# Side-chain swaps in a nanobody against an antibiotic biosynthesis monooxygenase

Target, an antibiotic biosynthesis monooxygenase from a Geodermatophilaceae bacterium: MIIVLAQASARPEHRDALAEALTRASVTSRNDPGCLAYSFHSDVEDANAFTSIERWENREDLDAHLATPHVAELIGGLQGKVTGPPVITVYEVSSSSVVG

Starting nanobody: QVQLVESGGGLVQAGGSLRLSCAASGITLRNYDMGWYRQAPGKERELVAGIEALYGTTYYADSVKGRFTISRDNAKNTVYLQMNSLKPEDTAVYYCAAWRIYPRFEFYWGQGTQVTVSS

A model of the two together, with the target as the first chain:
């Protein structure tokens, strides 16, 4: 199982447009093979800061997702809306359990 | 320093053809996903054709499917867009892009080349 955190900060004048694009990306990404969960979150202390929390079955499915046209469209569409390149961190999970 | 330099744009009559070229320096294009985007005045850039690095799988927007072909020449470090059966709606600035996620996020734009399709 793979966990991904993707972080990007909106330029203030484009914050709402970015949020809409990230919402559409979330809906589309949940339909990609191997996607177990996918959502974007706004930071309660910085409304311009967005973080995805993603779960993928395996690395192969994540890599296939990243190669899709809809991800390419999202990445290209970020130009001019973000303050810098997104930071994407991939965690390979060896085990997990629910507390309780 | 990474540079992507487009060429081959210009004015063409509807129904005509153009071939765009994107020559890269500072990176080896074989290792990058690549695409052609276009931007008409007042609109956002849209991906019209792409080719991914690993398997060379190609993508085309529905509006250009069957008319445009993306290709890559690794020996020349160049990507091409063959545009056939051009329509006035294809009028835009065309941008080459190259990107990869690993080992870190990189994204590069070219300067753009104007394509104008007259009726």

The site comprised a largely helical stretch of the target from Arg59 to Gly76, loop residues including Gln79, Pro85 and Pro86, and strand residues Ile88 and Val90. The binder covered it mainly with Trp99, Ile101, Tyr102, Phe105 and Phe107 of its third complementarity-determining region (CDR3). Tyr59 of CDR2 and framework residues Tyr37, Leu47 and Trp109 completed the interface. Residues are numbered sequentially along each chain, without an antibody numbering scheme.

All structures and outcomes here were computed, not measured. Each candidate carried one or two swaps in the binder and was compared with the parent, the best design up to that point.

## Candidate 1: p.Phe105Leu

Against the parent, p.Phe105Leu likely lost on binding by a wide margin. Phe105 had rested on the target's Ile75, Pro85 and Pro86, and the variant could not be placed reliably. Leucine is still hydrophobic, but it may lack the broad, flat face with which an aromatic ring covers prolines.

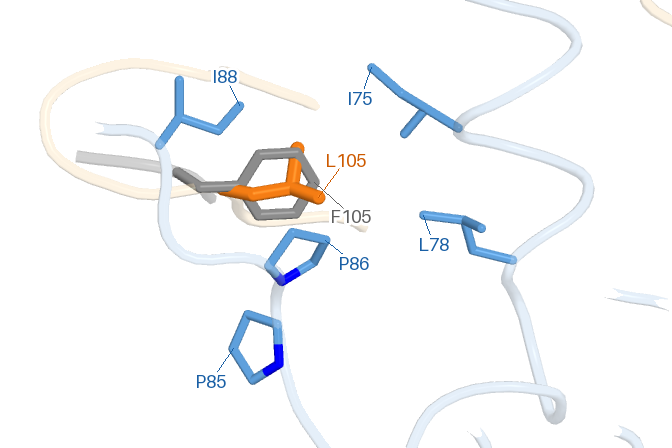
The p.Phe105Leu swap near target Ile75, Pro85 and Pro86, with the old side chain gray, the new one orange and target residues blue. The close-ups each come from a single predicted structure, whose polar contacts are dashed; the discussion ignores those that don't recur across predictions.

## Candidate 2: p.Phe107Thr

The complex bearing p.Phe107Thr was likely much looser than the parent's. Phe107 had lain across target Ile75, Gly76 and Gln79, and no dependable pose emerged without it. Glycine leaves room for a ring to approach a helix closely, and short, polar threonine probably could not fill that space.

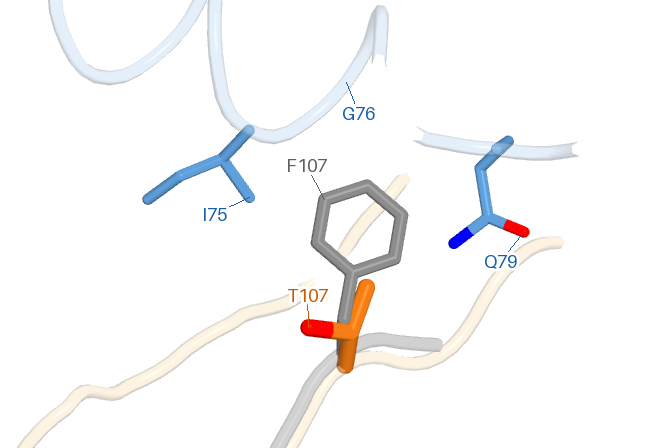
The p.Phe107Thr swap, overlaid on the parent's pose, near target Ile75, Gly76 and Gln79.

## Candidate 3: p.Ile101Pro and p.Phe105Gly

With p.Ile101Pro and p.Phe105Gly, predicted affinity fell sharply. Ile101 had touched target Leu66 and Ile88, while Phe105 covered Ile75 and the prolines. The variant's placement was uncertain. Proline restricts the backbone and glycine removes the side chain, so either could have disrupted CDR3.

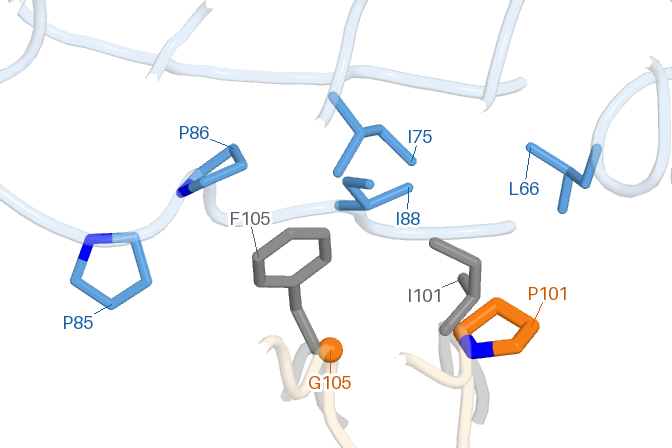
The p.Ile101Pro and p.Phe105Gly swaps, overlaid on the parent's pose, near target Leu66, Ile75, Pro85, Pro86 and Ile88.

## Candidate 4: p.Tyr102Lys and p.Phe107Leu

The pair p.Tyr102Lys and p.Phe107Leu likely bound far more weakly than the parent. Tyr102 had hydrogen-bonded to target Arg59 and leaned against Arg59, Leu66 and Val90. This variant, with no trustworthy pose, both added a charge there and gave up the ring over Gly76, so neither swap could be blamed alone.

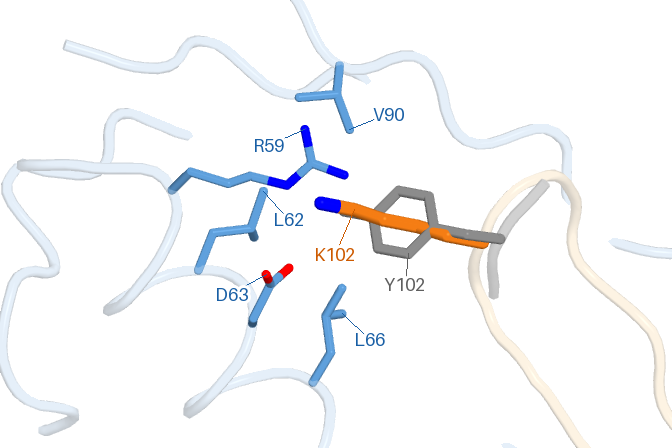
The p.Tyr102Lys swap, overlaid on the parent's pose, near target Arg59, Asp63, Leu66 and Val90.

## Candidate 5: p.Tyr59Pro and p.Tyr102Thr

With p.Tyr59Pro and p.Tyr102Thr, the modelled complex was much looser. Binder Tyr59 had sat against target Pro69, and no convincing arrangement replaced the old one. Proline may have distorted the binder's backbone, or threonine may have been too short to reach Leu66 and Val90.

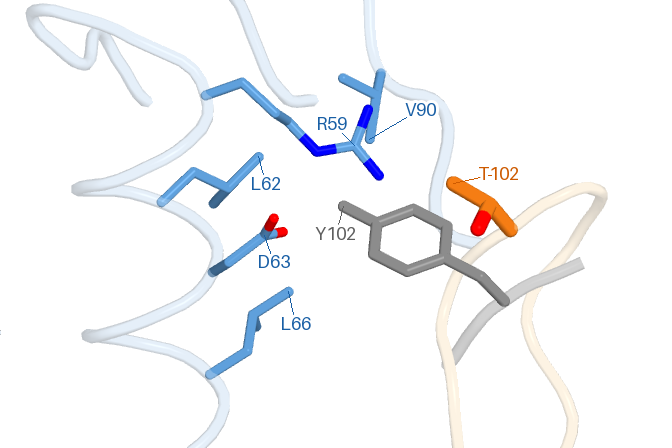
The p.Tyr102Thr swap near target Arg59, Leu66 and Val90.

## Candidate 6: p.Tyr102Arg and p.Glu106Ile

After p.Tyr102Arg and p.Glu106Ile, predicted affinity held about level. Arg102 gave up the tyrosine's contacts and formed a salt bridge with target Asp63, but it also lay near the like-charged Arg59. These effects may have cancelled. Position 106 had no lasting target contact either way, while binder Leu47 gained packing against Glu73. The parent was kept.

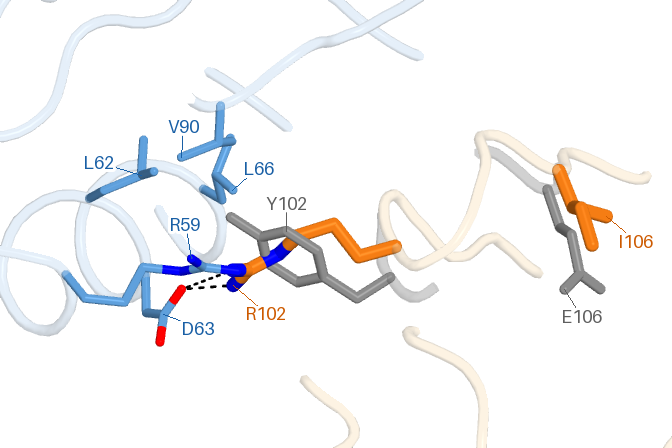
The p.Tyr102Arg and p.Glu106Ile candidate, with target Arg59, Asp63, Leu66 and Val90.

## Candidate 7: p.Glu52Asp

Against the parent, p.Glu52Asp likely tied on binding. Glu52 in CDR2 had only grazed target Ala67, whereas aspartate settled against it. The swap preserved the charge, and this small contact apparently added little. It was not carried forward.

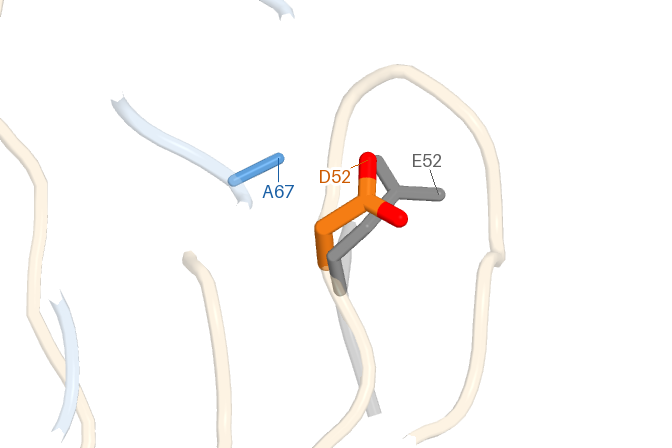
The p.Glu52Asp swap beside target Ala67.

## Candidate 8: p.Phe105Ile

The complex with p.Phe105Ile was likely far looser than the parent's. The ring's contacts with target Ile75, Pro85 and Pro86 gave way to an unresolved pose. Together with the leucine result, this suggested that the patch needed the size or shape of a ring as well as hydrophobicity.

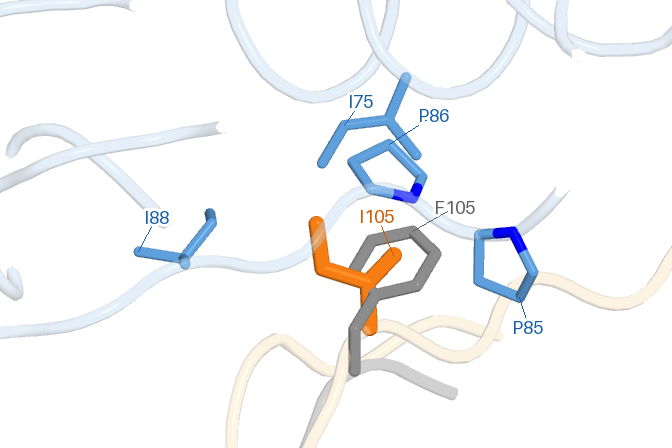
The p.Phe105Ile swap near target Ile75, Pro85, Pro86 and Ile88.

## Candidate 9: p.Ala53Ser

As a result of p.Ala53Ser, predicted affinity increased. Neither alanine nor serine at this CDR2 position touched the target consistently, so the contacts did not explain the gain. An effect of the hydroxyl on loop shape was only a possibility. This candidate became the parent.

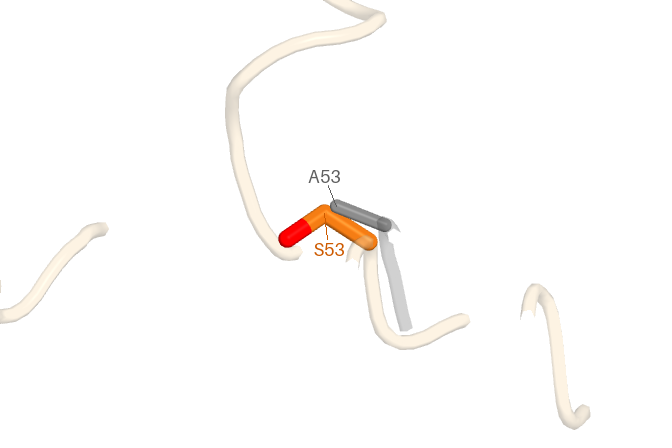
The p.Ala53Ser swap, with no target residue close enough to be drawn.

## Candidate 10: p.Trp99Asp and p.Tyr102Glu

Against the new parent, p.Trp99Asp and p.Tyr102Glu likely lost heavily on binding. Trp99 had covered target Ala72 and Ile75, and Tyr102 had met Arg59 and Leu66. No reliable complex was found. Carboxylates are costly to remove from water, which plausibly outweighed any attraction of Glu102 to Arg59.

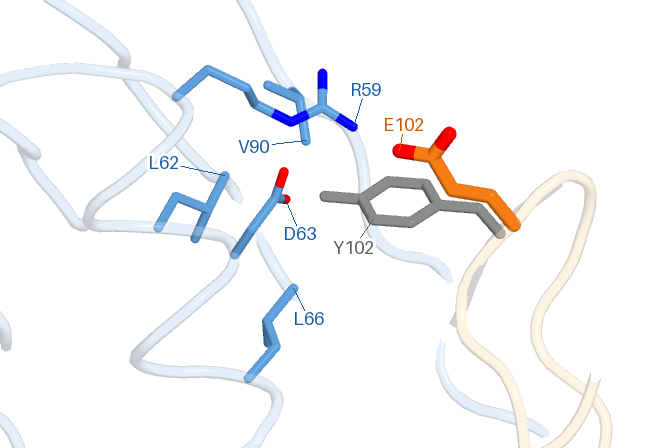
The p.Tyr102Glu swap, overlaid on the parent's pose, near target Arg59, Asp63 and Leu66.

## Candidate 11: p.Phe105Asp

With p.Phe105Asp, the complex was predicted to be much looser. The variant had no well-defined pose. Aspartate removed the ring from target Ile75, Pro85 and Pro86 and offered a charge that their nonpolar side chains could not satisfy, consistent with a need for broad hydrophobic cover.

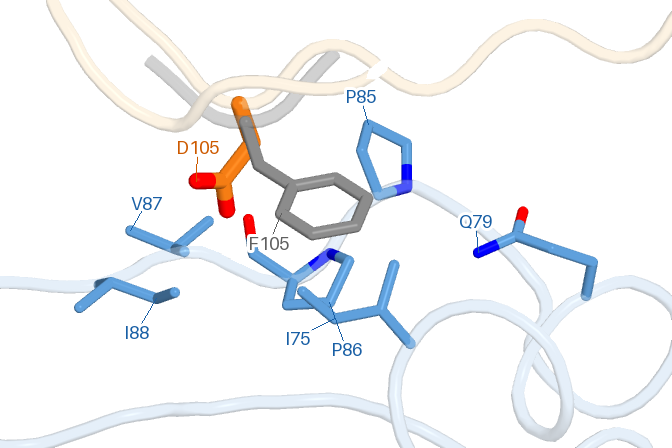
The p.Phe105Asp swap, overlaid on the parent's pose, near target Ile75, Gln79, Pro85 and Pro86.

## Candidate 12: p.Tyr59Gln and p.Tyr102Phe

Following p.Tyr59Gln and p.Tyr102Phe, predicted affinity decreased. Binder Gln59 kept target Pro69 but lost Ala72, which the tyrosine had reached in this parent. Phe102, lacking a hydroxyl, lost the hydrogen bond to Arg59 and nestled against Leu66, Ile88 and Val90. Binder Ile101 also gained Ile75. The extra nonpolar contact apparently did not offset the losses, though the two swaps could not be separated.

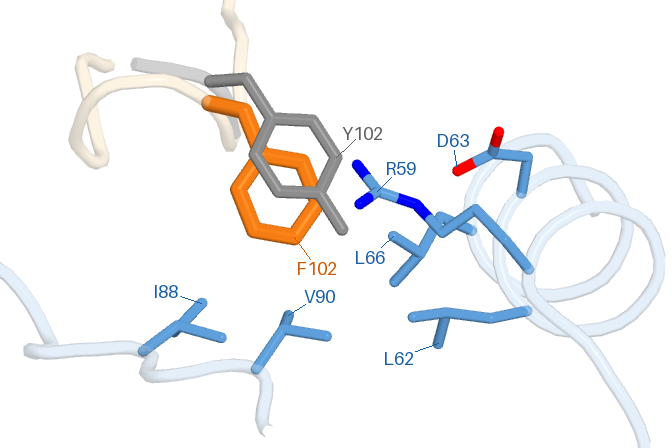
The p.Tyr102Phe swap near target Arg59, Leu66, Ile88 and Val90.

## Candidate 13: p.Tyr102Asp and p.Phe107His

The pair p.Tyr102Asp and p.Phe107His likely fell far behind the parent on binding. Its placement was too uncertain to assign contacts. Aspartate put a charge where tyrosine had touched target Leu66, and histidine offered a smaller, more polar ring to Ile75, Gly76 and Gln79. Either could have been responsible.

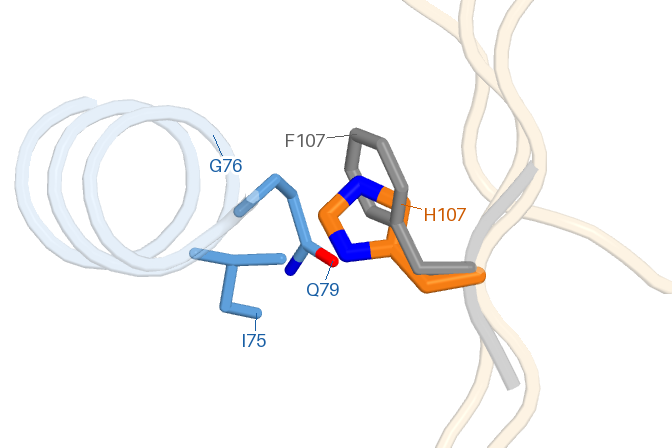
The p.Phe107His swap, overlaid on the parent's pose, near target Ile75, Gly76 and Gln79.

## Candidate 14: p.Asp33Thr and p.Leu54Tyr

The complex bearing p.Asp33Thr and p.Leu54Tyr was likely looser than the parent's. Position 33 in CDR1 made no persistent target contact before or after. Leu54 in CDR2 had brushed target Asp63, but Tyr54 found no stable partner. Elsewhere, binder Tyr102 gained a hydrogen bond to Asp63 and Phe107 lost Gln79, hinting at an unfavorable shift in the fit.

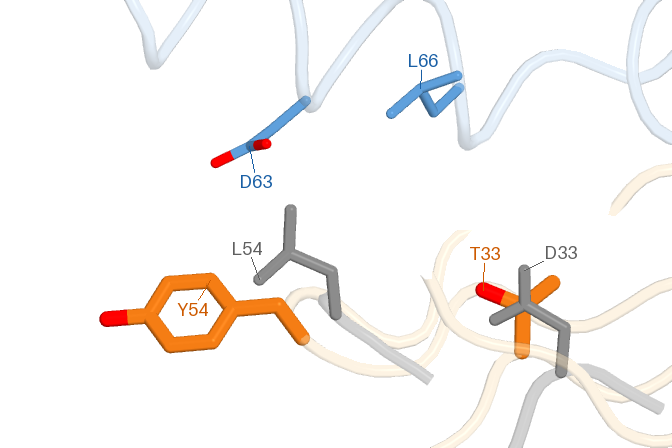
The p.Leu54Tyr and p.Asp33Thr swaps near target Asp63 and Leu66.

## Candidate 15: p.Met34Ser and p.Leu54Arg

With p.Met34Ser and p.Leu54Arg, predicted affinity rose. Arg54 replaced leucine's glancing contact with a salt bridge to target Asp63, and binder Ile101 gained packing on Ile75. A long, positive side chain suited this acidic residue, although a contribution from Ser34 could not be excluded. Like methionine before it, the serine made no regular target contact. Both swaps passed into the new parent.

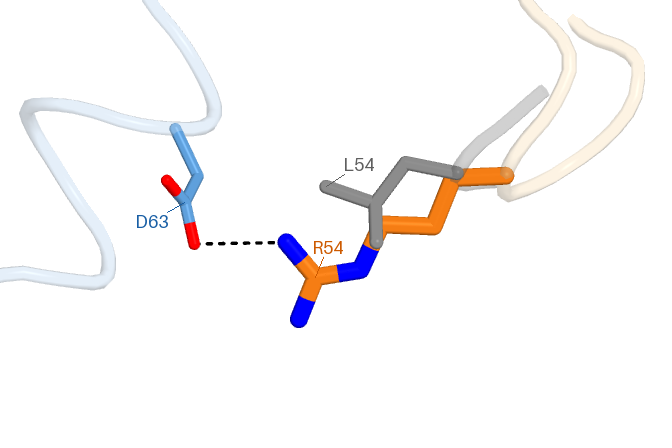
The p.Leu54Arg swap beside target Asp63.

## Candidate 16: p.Tyr102Leu

Against that parent, p.Tyr102Leu likely won on binding. The tyrosine had hydrogen-bonded to target Arg59 and touched Leu66. Leucine gave up the bond but fitted against Leu66, Ile88 and Val90. Binder Arg54 stayed against Asp63, although their salt bridge was lost.

A good nonpolar fit thus appeared to outweigh these polar interactions. Phenylalanine had reached the same residues in candidate 12, but in a different parent and alongside p.Tyr59Gln, so the two side chains were never compared directly. Leu102 was carried forward.

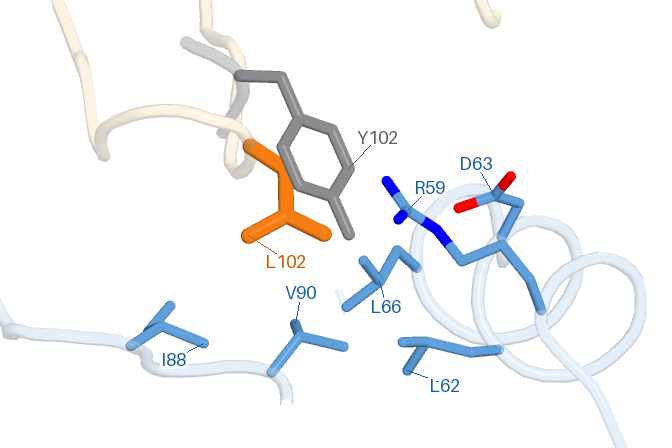
The p.Tyr102Leu swap near target Arg59, Leu66, Ile88 and Val90.

## Candidate 17: p.Asp33Tyr

The complex with p.Asp33Tyr was likely much looser than the parent's. In this parent, Asp33 lightly touched target Leu66 and Ala67. Tyr33 pressed against Ala67, and binder Ile101 gained Ile88. However, binder Arg54 lost Asp63, Tyr59 lost Ala72, and Leu102 lost Ile88. The bulky ring seemed to make its own contact at the expense of the surrounding fit.

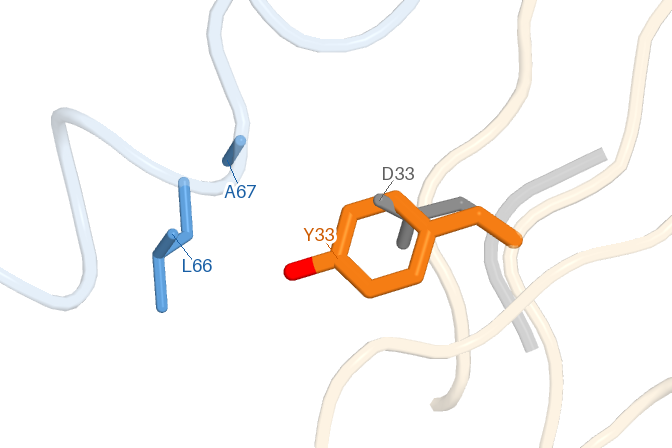
The p.Asp33Tyr swap near target Leu66 and Ala67.

## Candidate 18: p.Arg54Pro and p.Phe107Ile

After p.Arg54Pro and p.Phe107Ile, predicted affinity dropped steeply. Arg54 had lain against target Asp63, and Phe107 across Ile75, Gly76 and Gln79. No credible pose was obtained. Proline may have strained CDR2, while isoleucine lacked the flat face that seemed to suit Gly76.

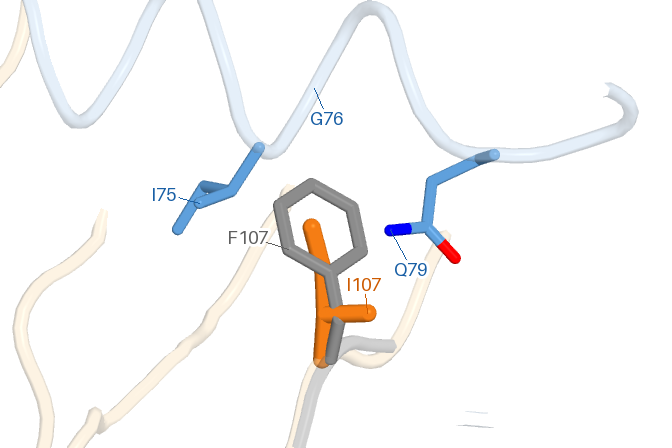
The p.Phe107Ile swap, overlaid on the parent's pose, near target Ile75, Gly76 and Gln79.

## The final design

The best design was candidate 16: QVQLVESGGGLVQAGGSLRLSCAASGITLRNYDSGWYRQAPGKERELVAGIESRYGTTYYADSVKGRFTISRDNAKNTVYLQMNSLKPEDTAVYYCAAWRILPRFEFYWGQGTQVTVSS

It carried p.Met34Ser, p.Ala53Ser, p.Leu54Arg and p.Tyr102Leu, and was predicted to bind far better than the starting nanobody. Its confidently modelled interface also included a salt bridge from framework Glu44 to target Lys81.

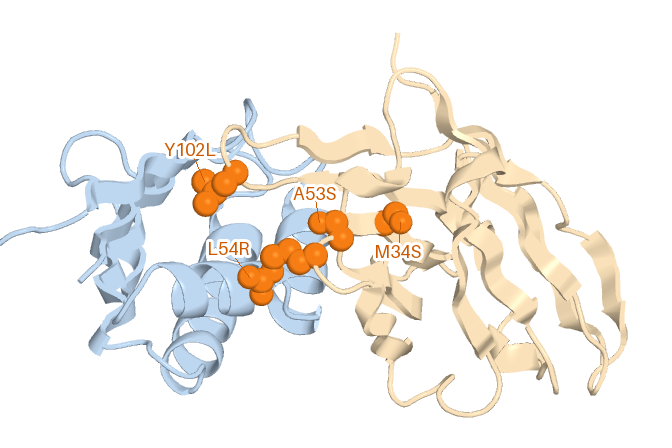
The final complex, with the target pale blue, the binder pale orange and side chains that differ from the start as orange spheres.

## What this target wants from a binder

The predictions favored broad hydrophobic cover from CDR3, especially around target Ile75. Binder positions 105 and 107 did best with phenylalanine, the first over Pro85 and Pro86 and the second over Gly76 and Gln79. Every candidate that replaced either ring fared far worse, even with another hydrophobic residue. At position 102, leucine was favored over tyrosine against target Leu66, Ile88 and Val90.

Binder Trp99, Ile101 and Tyr59 supplied further nonpolar cover and appeared worth keeping, although they were changed only in pairs. Framework Tyr37 and Leu47 made hydrogen bonds to target Ala72 and Glu73, and Trp109 lay on Gly76 and Gln79, but none was varied. At the edge, the predictions favored Arg54 beside target Asp63, introduced together with Ser34, and also Ser53, for reasons the contacts left open.

The changes to avoid, by these predictions, were losing the CDR3 phenylalanines, placing acidic side chains against nonpolar patches and adding a bulky ring at position 33. Prolines at binder positions 54, 59 and 101 were also suspect, though each came with a second swap.